A binder for this site had to meet two chemical demands on one surface. The target, a MmcQ/YjbR family DNA-binding protein from Pseudomonadota, presented positively charged lysines and arginines right beside aromatic and aliphatic side chains, so polar partners and nonpolar packing had to share a small space. Nothing was measured in a laboratory: the structures were computed, and every effect was judged from how a predictive model rated the interface.

The target sequence: MNLKRYNQYCRSKHASTYVNQWGGSDVWKIGGKVFALARVDKNDILGISFKTSEANFYFLREKDNYRPAPYLASRGMLWIQYYDSTLKHSLATDSDPIIDEELAYYLDESYRLVSLNLTKKLQRELGLI

The starting binder, a 90-residue minibinder: DEEEEEELEEEKEELEVEIAFLKEKIKQLKEAIKGSDDGEENPELMEELELAQVVLGILLEELEDVKEKLEEEEEEEEEEEKEEEEEEEQ

The binder began with its second helix lying across the site. Its E47 and E50 paired with target R39, and its L51, V54, V55 and I58 rested against a largely hydrophobic patch including target W22, Y71, L72, M77 and W79. Farther along, binder E61, D65 and K69 reached target K29, K33 and N117. Each design below added binder replacements to the incumbent, the best design up to that point, and was compared with it.

With E50S+E62L, predicted affinity fell. Binder E50 had formed a salt bridge with target R39 and lain against G23, while E62 only grazed target M77. The model could not place the variant reliably, so its new contacts were unknown. Two acids had been removed beside a basic surface, but neither loss could be blamed separately.

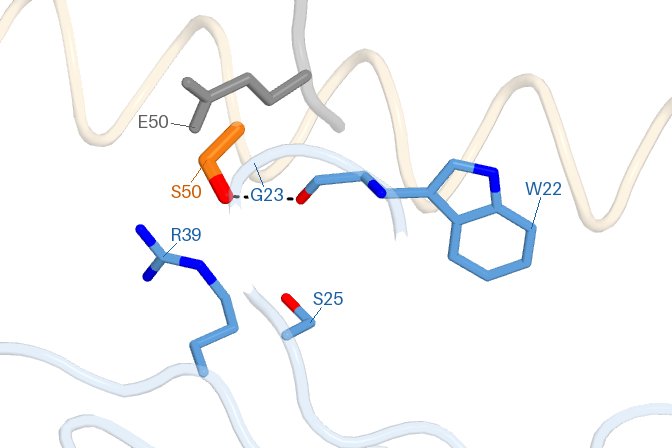
E50S near target W22, G23, S25 and R39, with the old side chain in gray, the new one in orange and target residues in blue. Here and below, any dashes link polar atoms that lie close in one sampled model; the text goes by what most predictions agree on, which may be fewer bonds.

L22Y+E44Y left predicted affinity about the same. On the binder's first helix, L22 had scarcely reached the target, whereas Y22 packed against target R75 and hydrogen-bonded to it. On the second helix, Y44 gave up the glutamate's contact with target K42. Gains and losses may have balanced, and the starting design remained the incumbent.

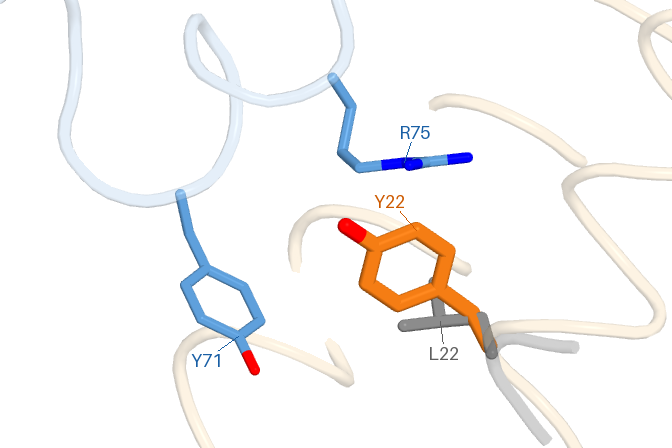
L22Y beside target Y71 and R75.

E47R+G57Y was not expected to change affinity appreciably. Binder R47 traded the salt bridge with target R39 for a backbone hydrogen bond to that residue. Y57 filled space that glycine had left open, packing against target W22, K29 and V34 and hydrogen-bonding to K29. The added contact brought no net benefit, and the pair was dropped.

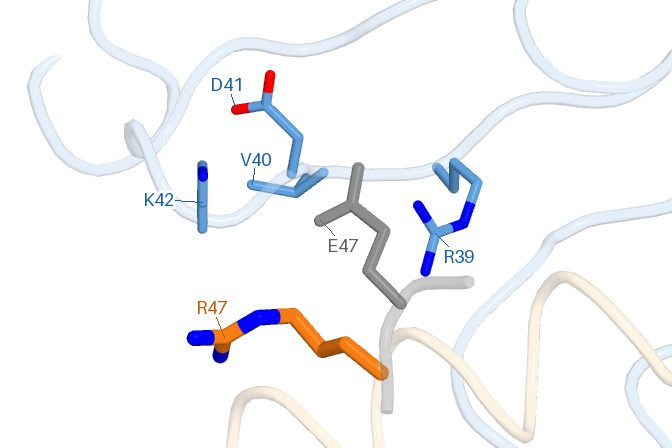
E47R with target R39, V40, D41 and K42.

Predicted affinity fell for E47N+V54G, which yielded no trustworthy model of the complex. Binder E47 had paired with target R39, and V54 had sat against target W22 and L72. Glycine removes a packing side chain and also destabilizes helices, making V54G a plausible cause, though this design did not isolate it.

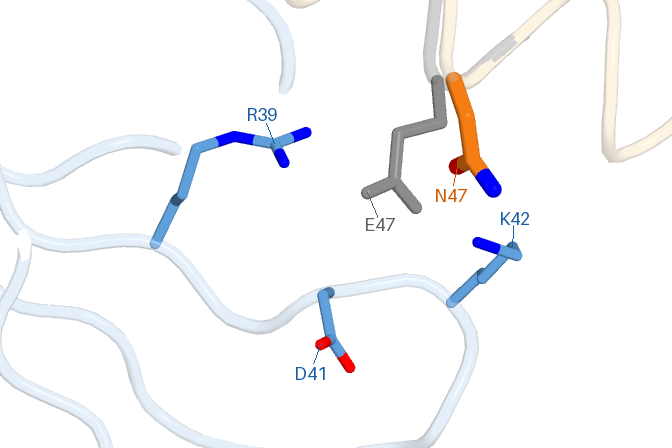
E47N laid onto the incumbent's pose, near target R39, D41 and K42.

For E50Q+E68N, predicted affinity held steady. Binder Q50 lost the salt bridge to target R39 but hydrogen-bonded to S25 and the backbone of W22, while N68 settled against target T119. A charge at position 50 therefore seemed dispensable when a side chain of similar length found other partners. Neither replacement was kept.

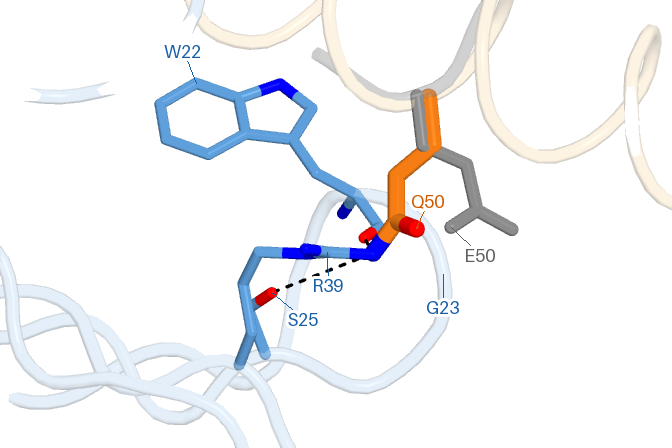
E50Q among target W22, G23, S25 and R39.

L51M+V54R was expected to reduce affinity, and its binding geometry was uncertain. Binder L51 had packed against target R39 and Y71, with V54 one turn along. Arginine would bring a long, positive side chain into a nonpolar seat close to target R39, which may have been unfavorable; the more flexible methionine could also have contributed.

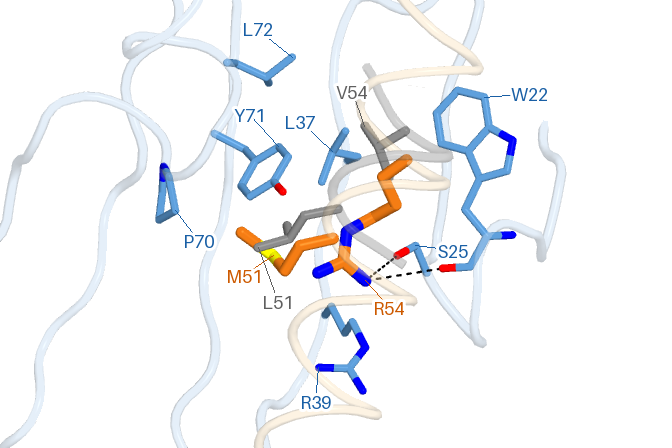
V54R and L51M near target W22, L37, R39, Y71 and L72.

F21Y+E47F lowered predicted affinity. Binder F21 had only brushed target R75, whereas E47 had held a salt bridge to target R39. Phenylalanine at 47 could offer no side-chain hydrogen bond in that polar corner, but without a dependable model of the complex this explanation stayed tentative.

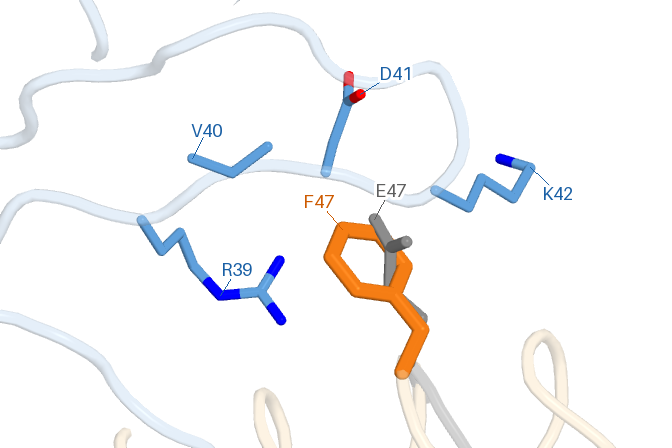
E47F laid onto the incumbent's pose, beside target R39, D41 and K42.

With E48P+K69L, predicted affinity fell and no convincing bound arrangement emerged. Binder E48 had leaned on target Y71, and K69 had hydrogen-bonded to target N117, including its backbone. Proline tends to disrupt a helix, and a leucine side chain cannot donate hydrogen bonds, so either replacement could have been responsible.

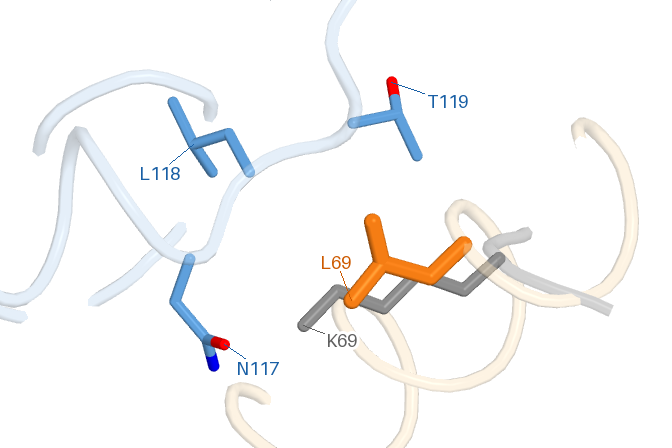
K69L laid onto the incumbent's pose, near target N117, L118 and T119.

E47N+D65N raised predicted affinity by a large margin. Binder N47 held target R39 through a hydrogen bond in place of the salt bridge. N65 still packed against target K33 and added a hydrogen bond to the backbone of N117, perhaps because an amide can donate where a carboxylate cannot. Binder E72 also gained a bond to the backbone of target K121. The credit belonged to the pair, although the presence of N47 here strengthened the earlier suspicion of V54G. This design became the incumbent.

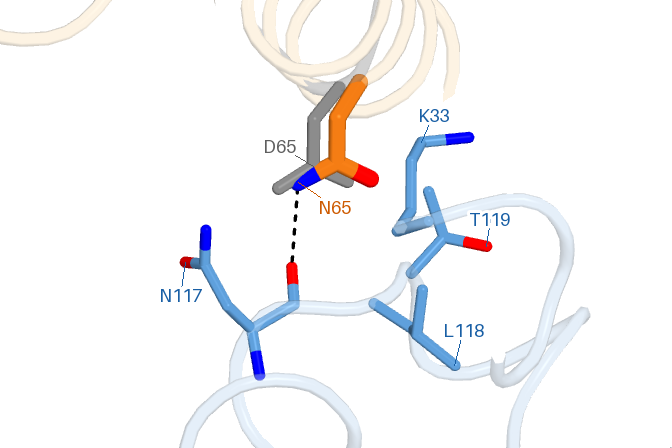
D65N with target K33, N117, L118 and T119.

Predicted affinity fell sharply with E61S+E68D. Binder S61 kept the hydrogen bond to the backbone of target V34 but lost the glutamate's salt bridge with K29 and its packing on K33. D68 formed a salt bridge with target K33, while binder V55 and I58 lost contact with target M77. The helix may have shifted unfavorably; a new salt bridge was evidently no guarantee of a better prediction.

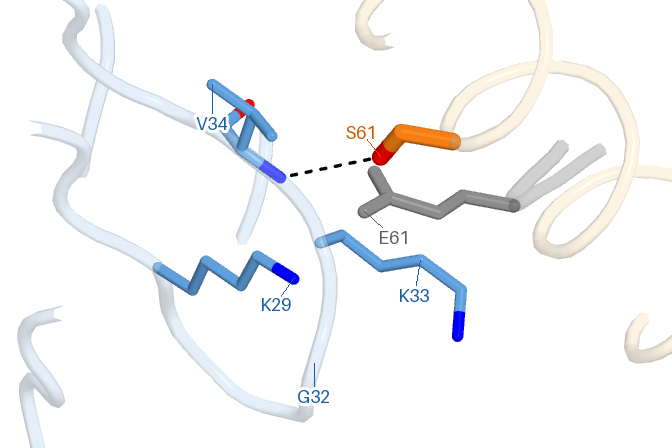
E61S near target K29, G32, K33 and V34.

E50D+E72D was expected to reduce affinity, although both replacements preserved charge. Binder D50 still paired with target R39 and added contact with W22. D72, however, fell short of the backbone of target K120 and K121, to which E72 had hydrogen-bonded. Lost reach at 72 was the likelier explanation.

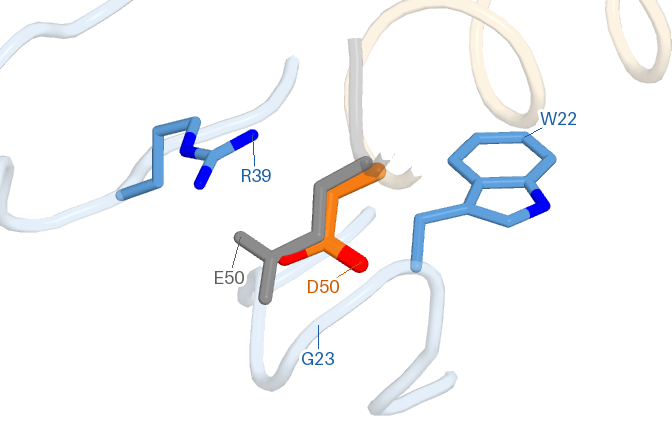
E50D beside target W22, G23 and R39.

N47Q+E61D also lowered predicted affinity. The longer binder Q47 lost the hydrogen bond to target R39. The shorter D61 still touched target K33 but no longer bonded to K29 or the V34 backbone. Packing of binder L51 on target R39 and V54 on L72 disappeared too. Similar chemistry at a different length apparently did not preserve the geometry.

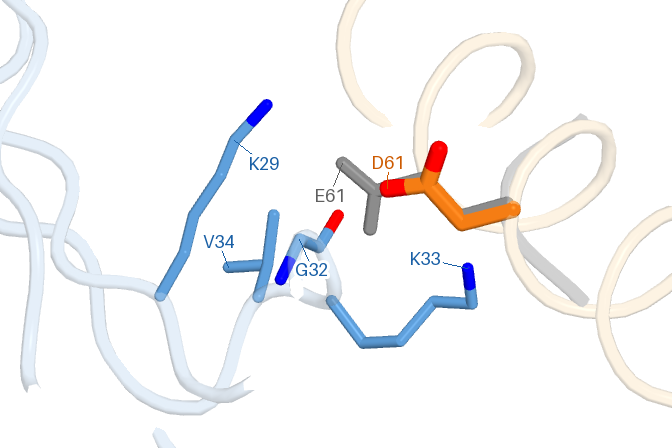
E61D with target K29, G32, K33 and V34.

With V55A+E61S, predicted affinity rose. Binder A55 stayed against target Y71 and L72 while releasing R75 and M77. S61 gave up target K29 but packed on V34 and kept the bond to its backbone. Target Y71 gained packing from binder L22 and K25 and a hydrogen bond from E48, suggesting that the smaller side chains let the binder reseat around it. Since E61S had also accompanied a steep fall, its effect probably depended on the partner replacement. Both replacements were carried into the new incumbent.

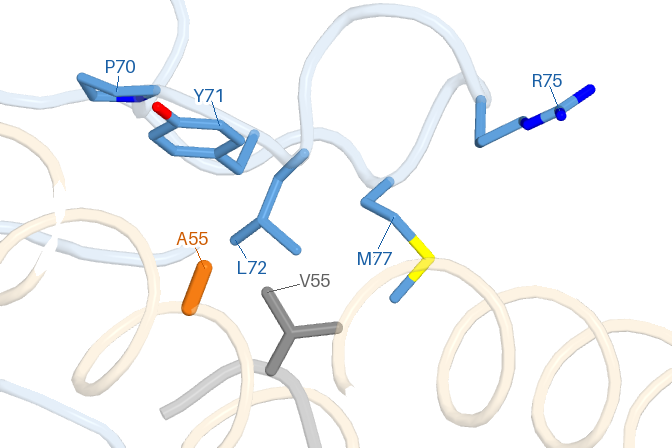
V55A against target P70, Y71, L72, R75 and M77.

L51F+E62P was expected to reduce affinity greatly, and the model found no credible docking. Binder L51 had nestled among target R39, P70 and Y71, while E62 now made a salt bridge with target K51 and a hydrogen bond to W79. Phenylalanine may have crowded the first site; proline would erase those polar bonds and strain the helix.

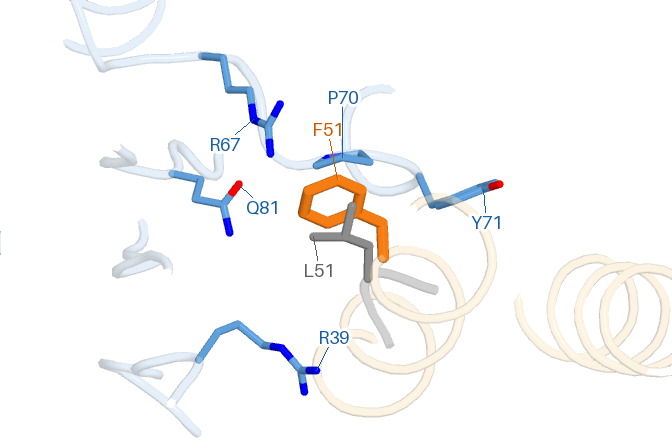
L51F near target R39, R67, P70, Y71 and Q81.

Predicted affinity was essentially unchanged by E18M+K69R. Binder M18 exchanged a salt bridge with target R75 for packing on R75 and M77. R69 kept a hydrogen bond to target N117, though not to its backbone, consistent with position 69 suiting a long donor. The incumbent stayed.

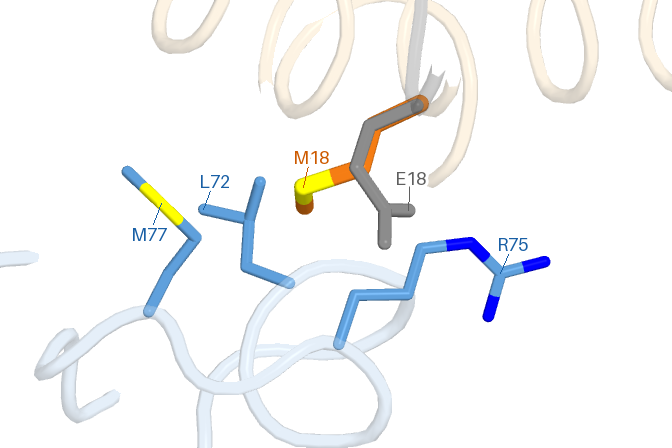
E18M beside target L72, R75 and M77.

G57I+Q90D made no clear difference to predicted affinity. Binder I57 packed against target Q21, W22 and L37, while binder E18 lost its salt bridge with target R75. Position 90, at the binder's tail, had no lasting target contact in either form. As with tyrosine, filling the space at 57 brought no net gain, and the pair was set aside.

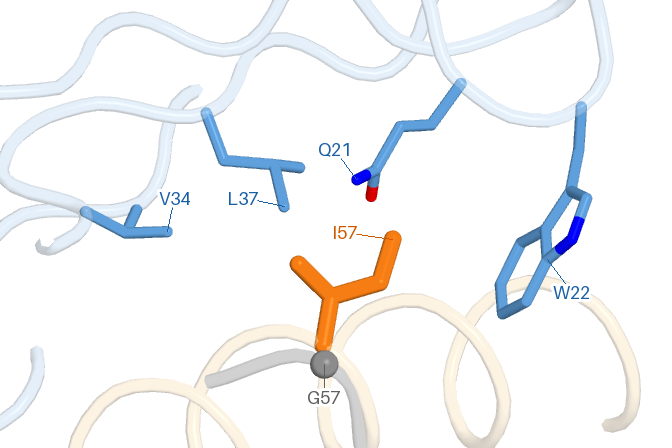
G57I with target Q21, W22, V34 and L37.

E48D+E85G left predicted affinity level. Binder D48 lost the glutamate's hydrogen bond and most of its contact with target Y71, and position 85 remained outside the interface. That bond therefore seemed inessential, and the incumbent was retained.

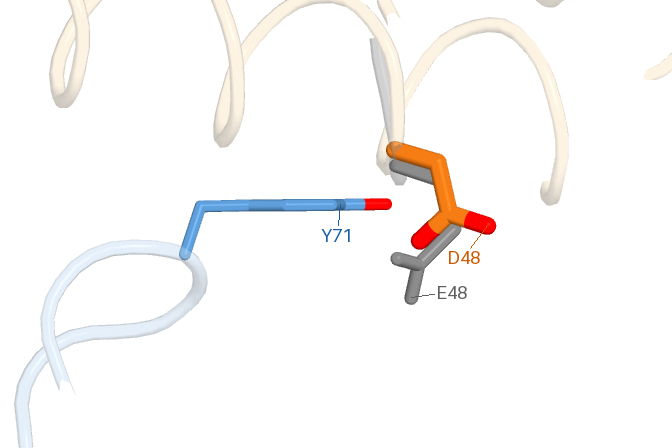
E48D beside target Y71.

The best design overall carried E47N+V55A+E61S+D65N. Its interface was modelled with confidence, and its predicted affinity was far above that of the starting binder.

Its sequence: DEEEEEELEEEKEELEVEIAFLKEKIKQLKEAIKGSDDGEENPELMNELELAQVALGILLSELENVKEKLEEEEEEEEEEEKEEEEEEEQ

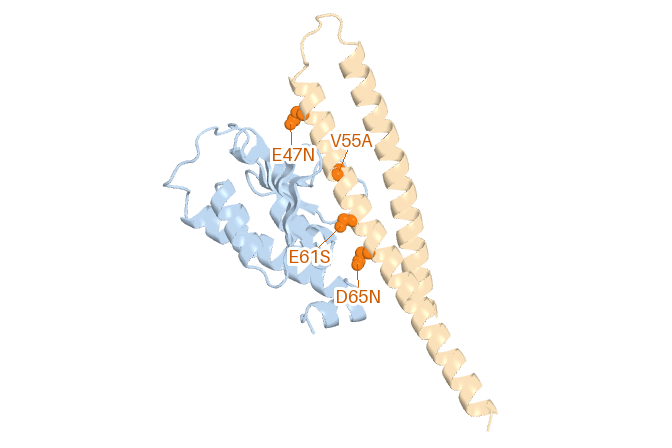
The whole final complex, with the target in pale blue, the binder in pale orange and side chains that differ from the start as orange spheres.

For this target, the predictions favored an unbroken helix with compact aliphatic side chains at its center: binder L51, V54, A55, I58 and L59, covering target L37, P70, Y71, L72, M77 and W79. The first helix supported it at target Y71 and R75. Around that core, the favored design used polar groups of suitable length: binder N47 and E50 at target R39, S61 at the V34 backbone, E62 at K51 and W79, E68 at K33, N65 and a long donor at 69 for N117, and E72 at the backbone of K120 and K121.

Because replacements came in pairs, the warnings remained inferences. The predictions argued against proline within the binding helix, glycine or arginine at 54, exchanging leucine at 51, nonpolar residues at 47, 62 or 69, and aspartate at 61, 68 or 72. Extra bulk at 22 or 57 offered no predicted advantage. Despite the target's positive charge, the favored binder had shed three acids, which suggested that well-placed hydrogen bonds and close fit mattered more than added negative charge.